Scientist: The target is a transposase: MFNLNDSMRYWLYPFPTDMRKGFYTLSGLVTDQMGKEVSSGDVFIFLNRHCTSMKILHMEHGGLVIYYMKLEKGNFLLPSFDENEKFHPFSWQKLMLMVQGIDTGKCKYKKRLKVS

The starting minibinder is: QNSSSNRPRLVPPGSTLIIEVLDFKTGERRSVTIRSDGTILSVRGFSKAELRAFARSLEKNAMDDAAVEKALRAVQ

The predicted pose of the binder on its target:
């Protein structure tokens, strides 16, 4: 069962992330780049360069969980954030809207983000 | 009005969800791969009961127009 809910804290890593990174390397990004700890029970969200894949890292009792979503078409709608951020505060509601392809503001490209 | 028949799981249409679990004490890794239509493509280490709980959790978290409006106000 998914153990994600609206009472948890969610953080988006605002830089493109290689989806080959797994449990330990993503945890290292949380510590070294975001200044946070997976052991807090917070939820950490990573997107690849084209926003076609997402990894969500979360520590549960006694272990780590990765939810890895891969789109066959289109891309996740990336919210606006400052390039100076080391992490972007997120919410359960924003995550669900992003996953359902629902625009929460300035992201108007439901079918794709800027792929260049 | 097909919000109840629109059962978007946590997994968007035309996508694949891979759930990976690492147990710190045993080092055991478990995984399940699910297509957006609910088809289970592969399973390692998860029981059928756990997979049914996943399905129920995904359906419970589906959003309709009212839930979207509430979410927009909350993130404001």
């Amino acid at each position: 069962m998914f153990n994600l809910n609206d009472s948890m804290r969610y953080w988006l890593y605002p830089f493109p992330t290689d989806m080959r990174k797994g449990f330990y390397t993503l945890s290292g990004l949380v510590t070294d780049q975001m200044g946070k700890e997976v052991s807090s029970g917070d939820v950490f969200i990573f997107l690849n360069r084209h926003c076609t894949s997402m990894k969500i890292l979360h520590m549960e009792h006694g272990g780590l969980v990765i939810y890895y979503m891969k789109l066959e078409k289109g891309n996740f709608l990336l919210p606006s954030f400052d390039e100076n951020e080391k992490f972007h505060p997120f919410s359960w509601q924003k995550l669900m809207l992003m996953v359902q392809g629902i625009d929460t503001g300035k992201c108007k490209y439901k079918k794709r983000l800027k792929v260049s | 009005q097909n919000s109840s028949s629109n059962r978007p799981r946590l997994v968007p249409p035309g996508s694949t969800l891979i759930i990976e679990v690492l147990d710190f004490k045993t080092g055991e890794r478990r995984s399940v791969t699910i297509r957006s239509d609910g088809t289970i493509l592969s399973v390692r280490g998860f029981s059928k009961a756990e997979l049914r709980a996943f399905a129920r959790s995904l359906e419970k978290n589906a959003m309709d127009d009212a839930a979207v409006e509430k979410a927009l106000r909350a993130v404001q």

Every gain, loss or tie described here, like every structure, is computed rather than measured.

Would the binder bind better or worse after swapping I18G, V68L and V75S into it?

Colleague: Neither, it should be similar, so the starting design remains the incumbent. Binder Gly18 keeps the backbone hydrogen bond to target Tyr68 but has no side chain to lean on it. The helix swaps give up contacts with target Ile102 and Lys94, apparently at little cost.

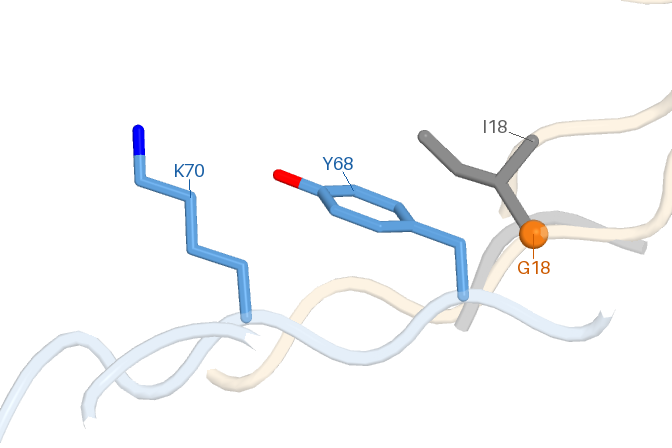
I18G beside target Tyr68 and Lys70, with the old side chain gray, the new one orange and target residues blue. The close-ups each come from a single predicted structure, whose polar contacts are dashed; the text counts only contacts that most of the models share.

Scientist: Do I19S, E20R and N61D undermine what the incumbent does well?

Colleague: Yes, they undermine predicted binding. Binder Ile19 rests against target Phe2 and Tyr67, whereas the small serine only grazes its neighbors. Binder Arg20 brings a positive charge near target Lys55, which may repel it. Either change could explain the loss.

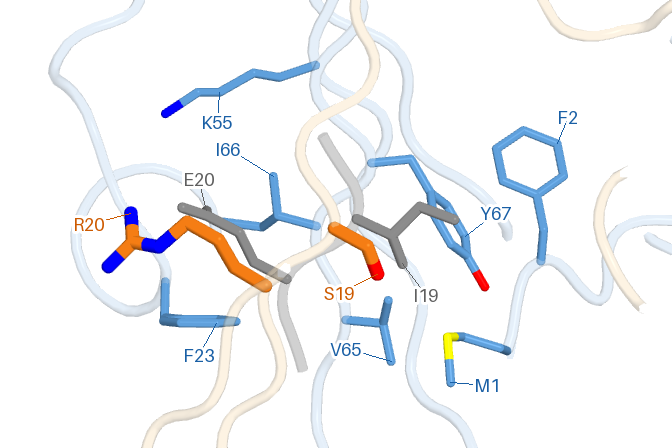
E20R and I19S near target Phe2, Phe23, Lys55 and Tyr67.

Scientist: True or false: relative to the incumbent, P8V, V21P and D23S would favor binding.

Colleague: False; predicted binding is unaffected. Binder Val8 gains contact with target Gln100, while binder Pro21 only brushes target Val65, where valine sits snugly. These changes may offset each other.

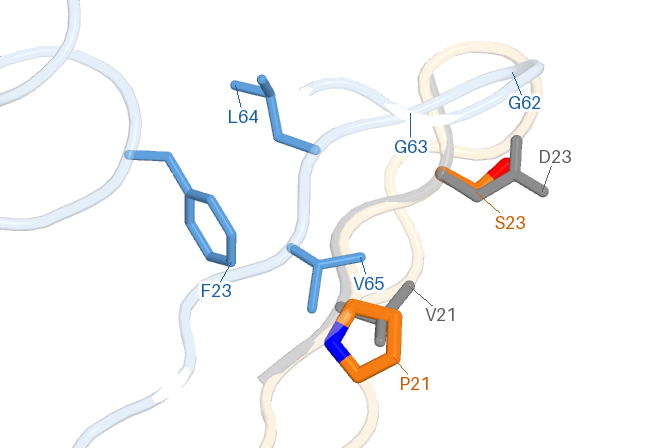
V21P and D23S near target Gly62, Leu64 and Val65.

Scientist: Does the I18T, I19K, F24L variant lose or gain affinity?

Colleague: It gains predicted affinity and becomes the incumbent. Binder Lys19 lies along target Val65 and Tyr67 and hydrogen-bonds to the backbone of target Met1. Lysine plausibly suits this spot by combining a long nonpolar stem with a polar tip, though its effect isn't isolated. Binder Thr18 preserves the contacts with target Tyr68, while binder Leu24 keeps target Met59 but loses the backbone bond to target Gly62.

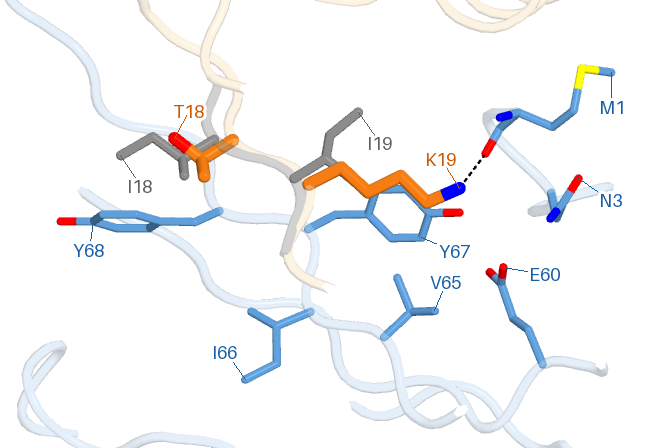
I19K and I18T near target Met1, Val65, Tyr67 and Tyr68.

Scientist: Would the K19A, V21I, M63G variant bind more weakly than this new incumbent, or more strongly?

Colleague: More weakly, the predictions suggest. Binder Ala19 still meets target Tyr67 but loses target Val65 and the bond to Met1. Binder Gly63 also gives up methionine's contact with target Met96, so both shortened side chains are suspects.

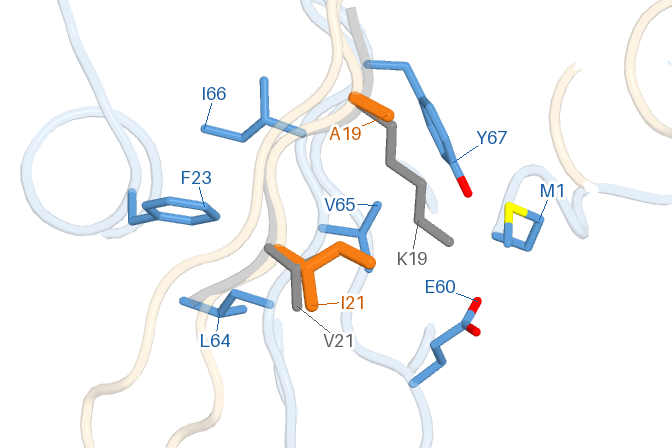
K19A and V21I near target Met1, Val65 and Tyr67.

Scientist: Say what T18S, M63F and V68I do to the interaction.

Colleague: Nothing notable; it is predicted to hold. The swapped residues lose side-chain contacts with target Tyr68, Met96 and Ile102, respectively. Since binder position 63 can lose its contact harmlessly here, K19A looks the likelier cause of the previous drop.

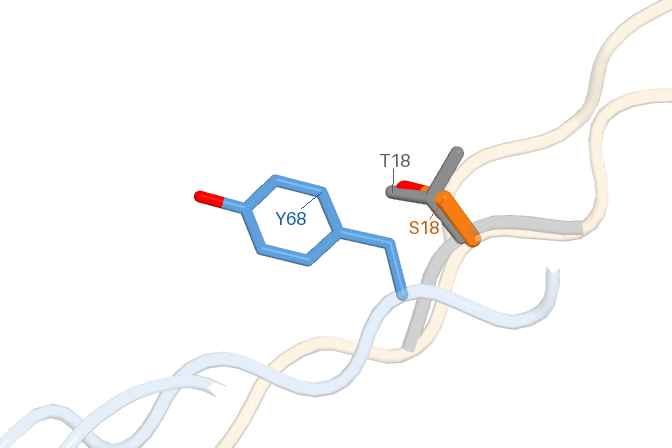
T18S beside target Tyr68.

Scientist: Would binding be better or worse after S15A, E20I and E28R?

Colleague: Neither, it is expected to be similar. Binder Ala15 still touches target Leu71, and binder Ile20, like glutamate, meets target Phe23 and bonds to the backbone of target Ile66. Binder position 28 makes no lasting contact either way.

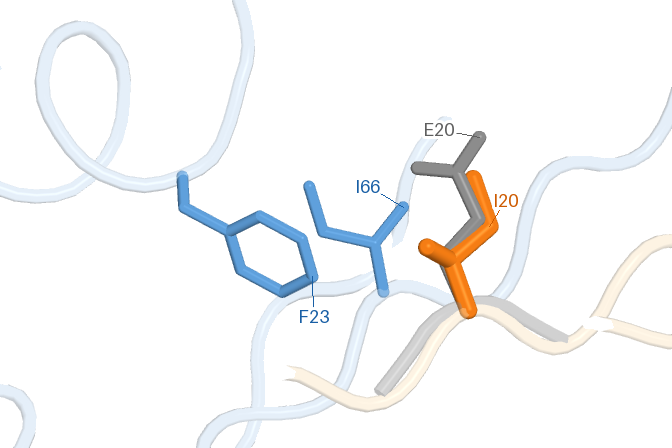
E20I beside target Phe23 and Ile66.

Scientist: Do S15D, T18S and M63D undermine the incumbent?

Colleague: Yes, modelled binding suffers. Binder Asp15 keeps its contact with target Leu71, but neighboring binder Gly14 loses its backbone bond to target Glu72, and binder positions 18 and 63 shed their side-chain contacts. Other variants tolerate those losses, so the added negative charges may matter, perhaps through repulsion between binder Asp15 and target Glu72.

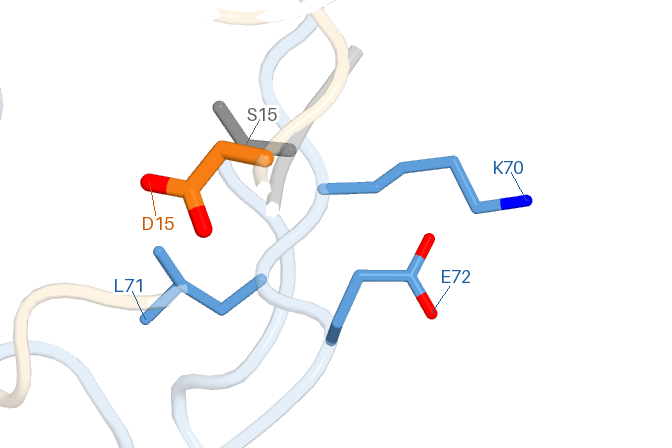
S15D near target Lys70, Leu71 and Glu72.

Scientist: True or false: E20Q, V21F and A53I would favor binding.

Colleague: False; computed binding is about level. Binder Gln20 preserves glutamate's contacts, binder Phe21 extends to target Gly62 and Gly63, and binder Ile53 settles against target Met1. Meanwhile binder Arg29 loses target Phe23, and the added bulk brings no net benefit.

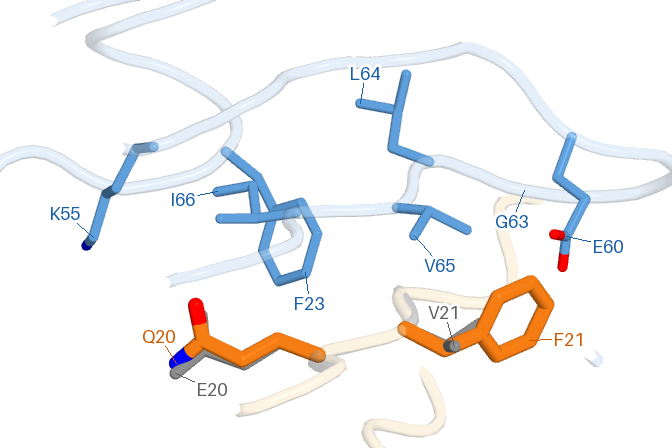
E20Q and V21F near target Phe23, Gly63, Val65 and Ile66.

Scientist: Tell me whether the G14D, T18S, V21Q variant loses or gains affinity.

Colleague: Neither gain nor loss is predicted. Binder Asp14 keeps the backbone bond to target Glu72 despite their like charges, so an acid nearby isn't always costly. Binder Ser18 retains only its backbone bond to target Tyr68, and binder Gln21 still meets target Val65.

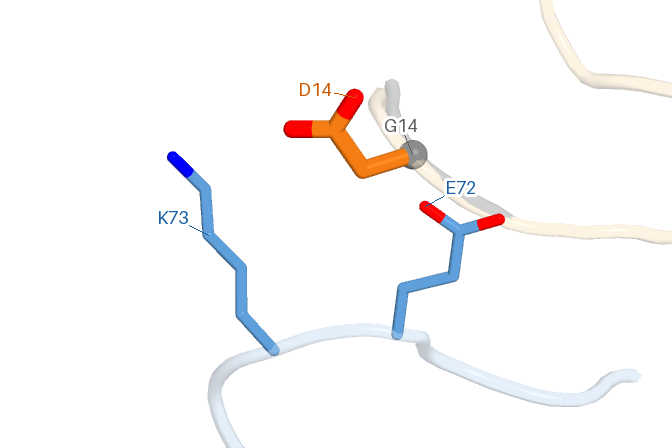
G14D beside target Glu72 and Lys73.

Scientist: Would the S15N, L17F, K19V variant bind more weakly or more strongly?

Colleague: More weakly, by prediction. Binder Asn15 adds a hydrogen bond to target Glu72, and binder Phe17 reaches beyond target Met69 to Phe2 and Tyr67. But binder Val19 loses target Val65 and the bond to Met1, which again suggests that lysine is hard to replace.

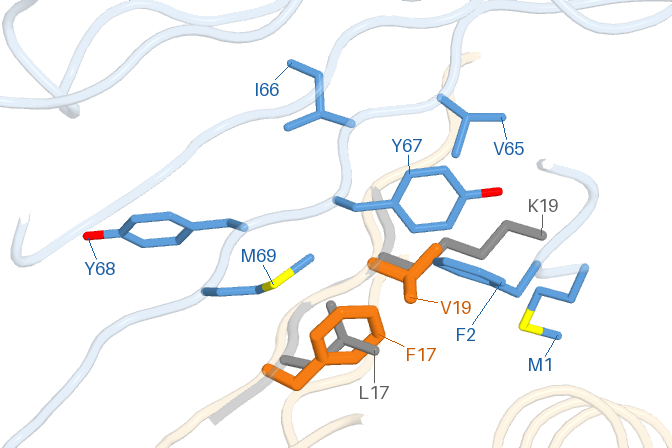
K19V and L17F near target Met1, Phe2, Val65, Tyr67 and Met69.

Scientist: What do R9Q, L17E and A53M do to the interaction?

Colleague: They are predicted to loosen it. Binder Glu17 now bonds to the backbone of target Met1 while binder Lys19 no longer does, so the acid may be diverting the lysine. The bonds from binder positions 9 and 14 to target Gln100 and Glu72 also disappear, leaving several possible causes.

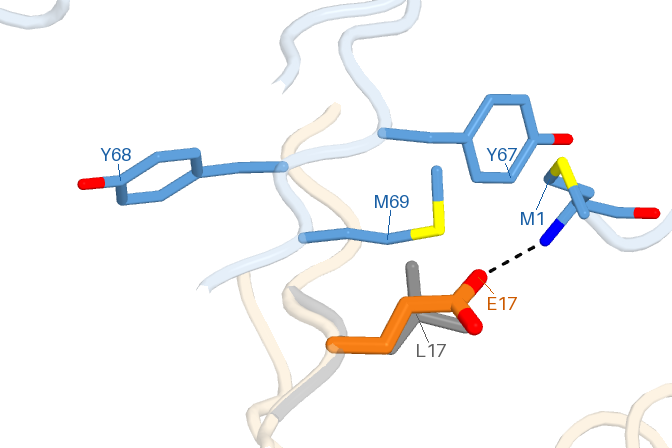
L17E near target Met1, Tyr67 and Met69.

Scientist: Would the binder do better or worse with L10I, A53G and A71Y?

Colleague: Neither, predicted binding is similar. Binder Ile10 keeps leucine's nonpolar contacts with target Phe2 and Met96. Binder Tyr71 spreads from target Leu97 onto Gln93 and Met96 without evident reward, and binder position 53 still only skims target Met1.

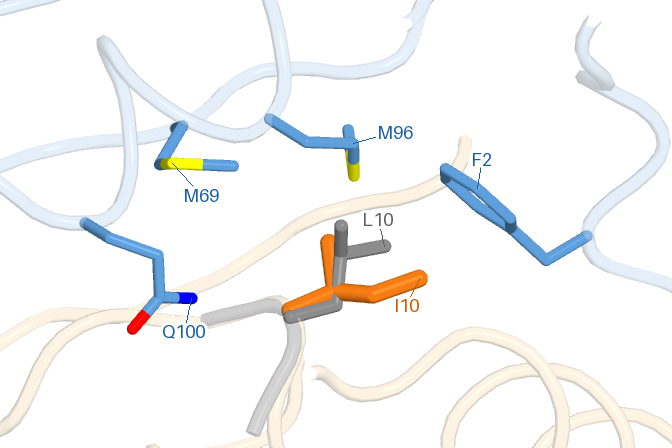
L10I near target Phe2, Met69 and Met96.

Scientist: Do L22I, A71R and A74I undermine what already works?

Colleague: No, the variant keeps pace in the predictions. Binder Ile22 preserves the backbone bond to target Leu64 and lies against target Phe23 and Tyr24, whose rings seem to accept either nonpolar side chain. Binder Arg71 trades target Leu97 for Gln93, and binder Ile74 finds no stable partner.

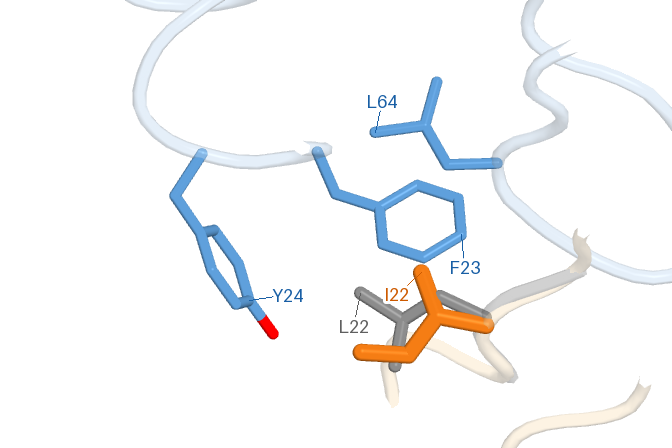
L22I beside target Phe23, Tyr24 and Leu64.

Scientist: True or false: L10F, T18L and E20D would favor binding.

Colleague: False; no real change is expected. Binder Phe10 reaches further across a hydrophobic patch, adding target Ile56, Met69, Leu95 and Val99. Binder positions 18 and 20 keep their contacts, while binder Leu24 loses target Met59. Covering more of the target evidently doesn't guarantee a gain.

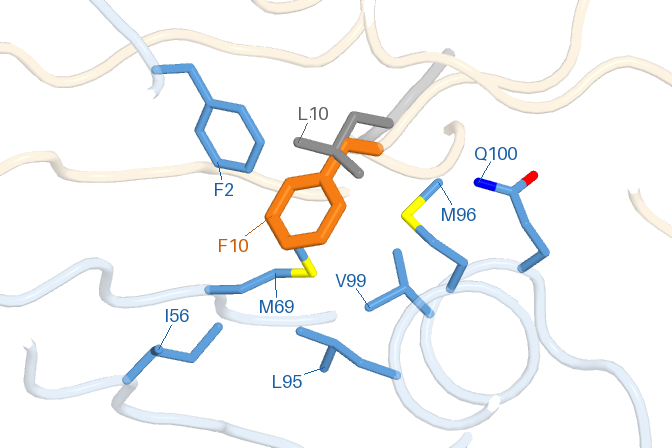
L10F among target Phe2, Ile56, Met69, Leu95, Met96 and Val99.

Scientist: Does the G14A, A55L, A62G variant lose or gain affinity against the incumbent?

Colleague: It gains computed affinity and takes over as incumbent. Binder Ala14 keeps its backbone bond and now also nestles against target Glu72 and Lys73. Binder Leu55 makes no lasting contact and binder Gly62 just grazes target Phe2, yet the unchanged binder Leu10 picks up target Ile56 and Met69. The benefit could come from the new methyl group or from a subtle shift in how the binder sits.

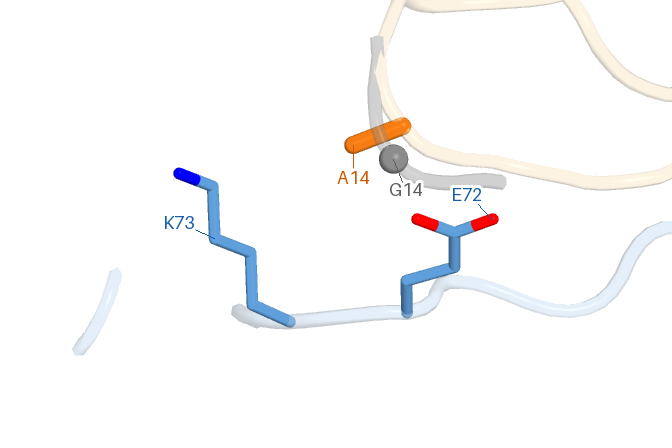
G14A beside target Glu72 and Lys73.

Scientist: Would the V11I, A14G, T18I variant bind more weakly than that, or more strongly?

Colleague: Probably neither; the predictions are roughly equal. Binder positions 11 and 18 keep their contacts, while binder Gly14 retains only the backbone bond to target Glu72. Losing the methyl group without penalty argues against crediting alanine alone for the preceding gain.

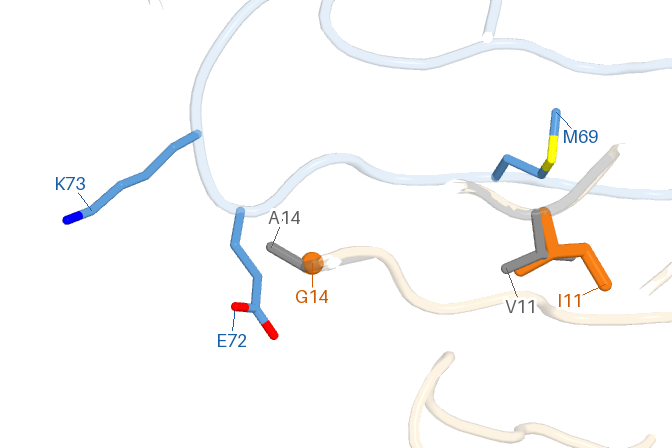
A14G and V11I near target Met69, Glu72 and Lys73.

Scientist: Say what L10I, T16V and V21P do to the interaction.

Colleague: They loosen it drastically in the prediction, which yields no reliable placement of the binder, so new contacts can't explain why. In the incumbent, binder Leu10 fills the hydrophobic patch and binder Thr16 bonds to the backbone of target Lys70. L10I and V21P each appear in neutral variants of earlier incumbents, so T16V, the combination or the changed background may be responsible. Proline lacks a backbone NH and could make the binder's strand less forgiving.

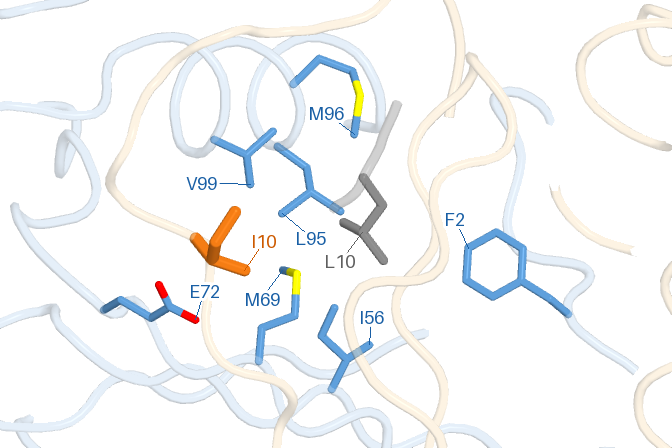
L10I, with the variant laid onto the earlier design's pose, near target Phe2, Ile56, Met69 and Met96.

Scientist: Would binding be better or worse after L10F, V21L and L24M?

Colleague: Neither, it is modelled as similar. Binder Phe10 touches the same target residues as leucine, and binder Met24 keeps target Met59 and Gly63. Binder Leu21 gains target Gly63, while binder Asn61 loses target Leu4 and Trp92.

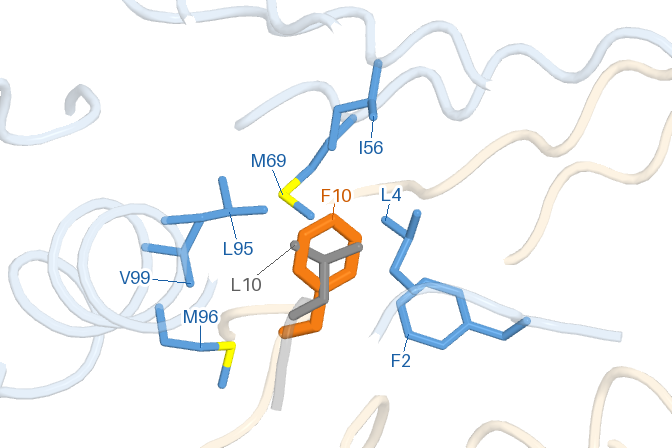
L10F among target Phe2, Ile56, Met69, Leu95 and Met96.

Scientist: Which design is best overall?

Colleague: The incumbent carrying I18T, I19K, F24L, G14A, A55L and A62G. It is predicted to bind far better than the start, with a confidently modelled interface: QNSSSNRPRLVPPASTLTKEVLDLKTGERRSVTIRSDGTILSVRGFSKAELRAFLRSLEKNGMDDAAVEKALRAVQ

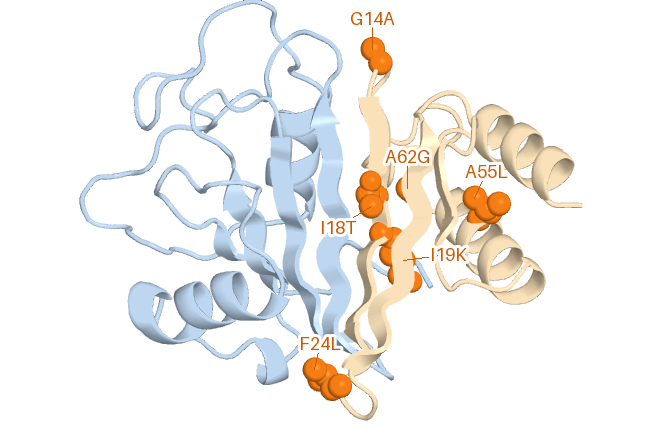
The whole final complex, with the target pale blue, the binder pale orange and side chains that differ from the start as orange spheres.

Scientist: What does this target want from a binder?

Colleague: The predictions favor a strand paired with the target's own, with backbone bonds from binder positions 14, 16, 18, 20 and 22 to target Glu72, Lys70, Tyr68, Ile66 and Leu64. Binder positions 18 and 20 accept varied side chains, probably because the backbone does much of the work.

At binder position 19 they favor lysine, lying across target Val65 and Tyr67 and bonding to Met1. Nonpolar side chains suit the rest: leucine or phenylalanine at binder position 10 for the patch around target Met69 and Met96, leucine or isoleucine at 22 for target Phe23 and Tyr24, and leucine or methionine at 24 for target Met59. Binder Phe54, Ser57 and Leu58 cover target Phe2 from a helix.

They disfavor variants with serine, alanine or valine at binder position 19, acids at 15, 17 or 63, arginine at 20, and especially L10I, T16V and V21P together. Because every swap comes with others, each single-residue preference remains an inference.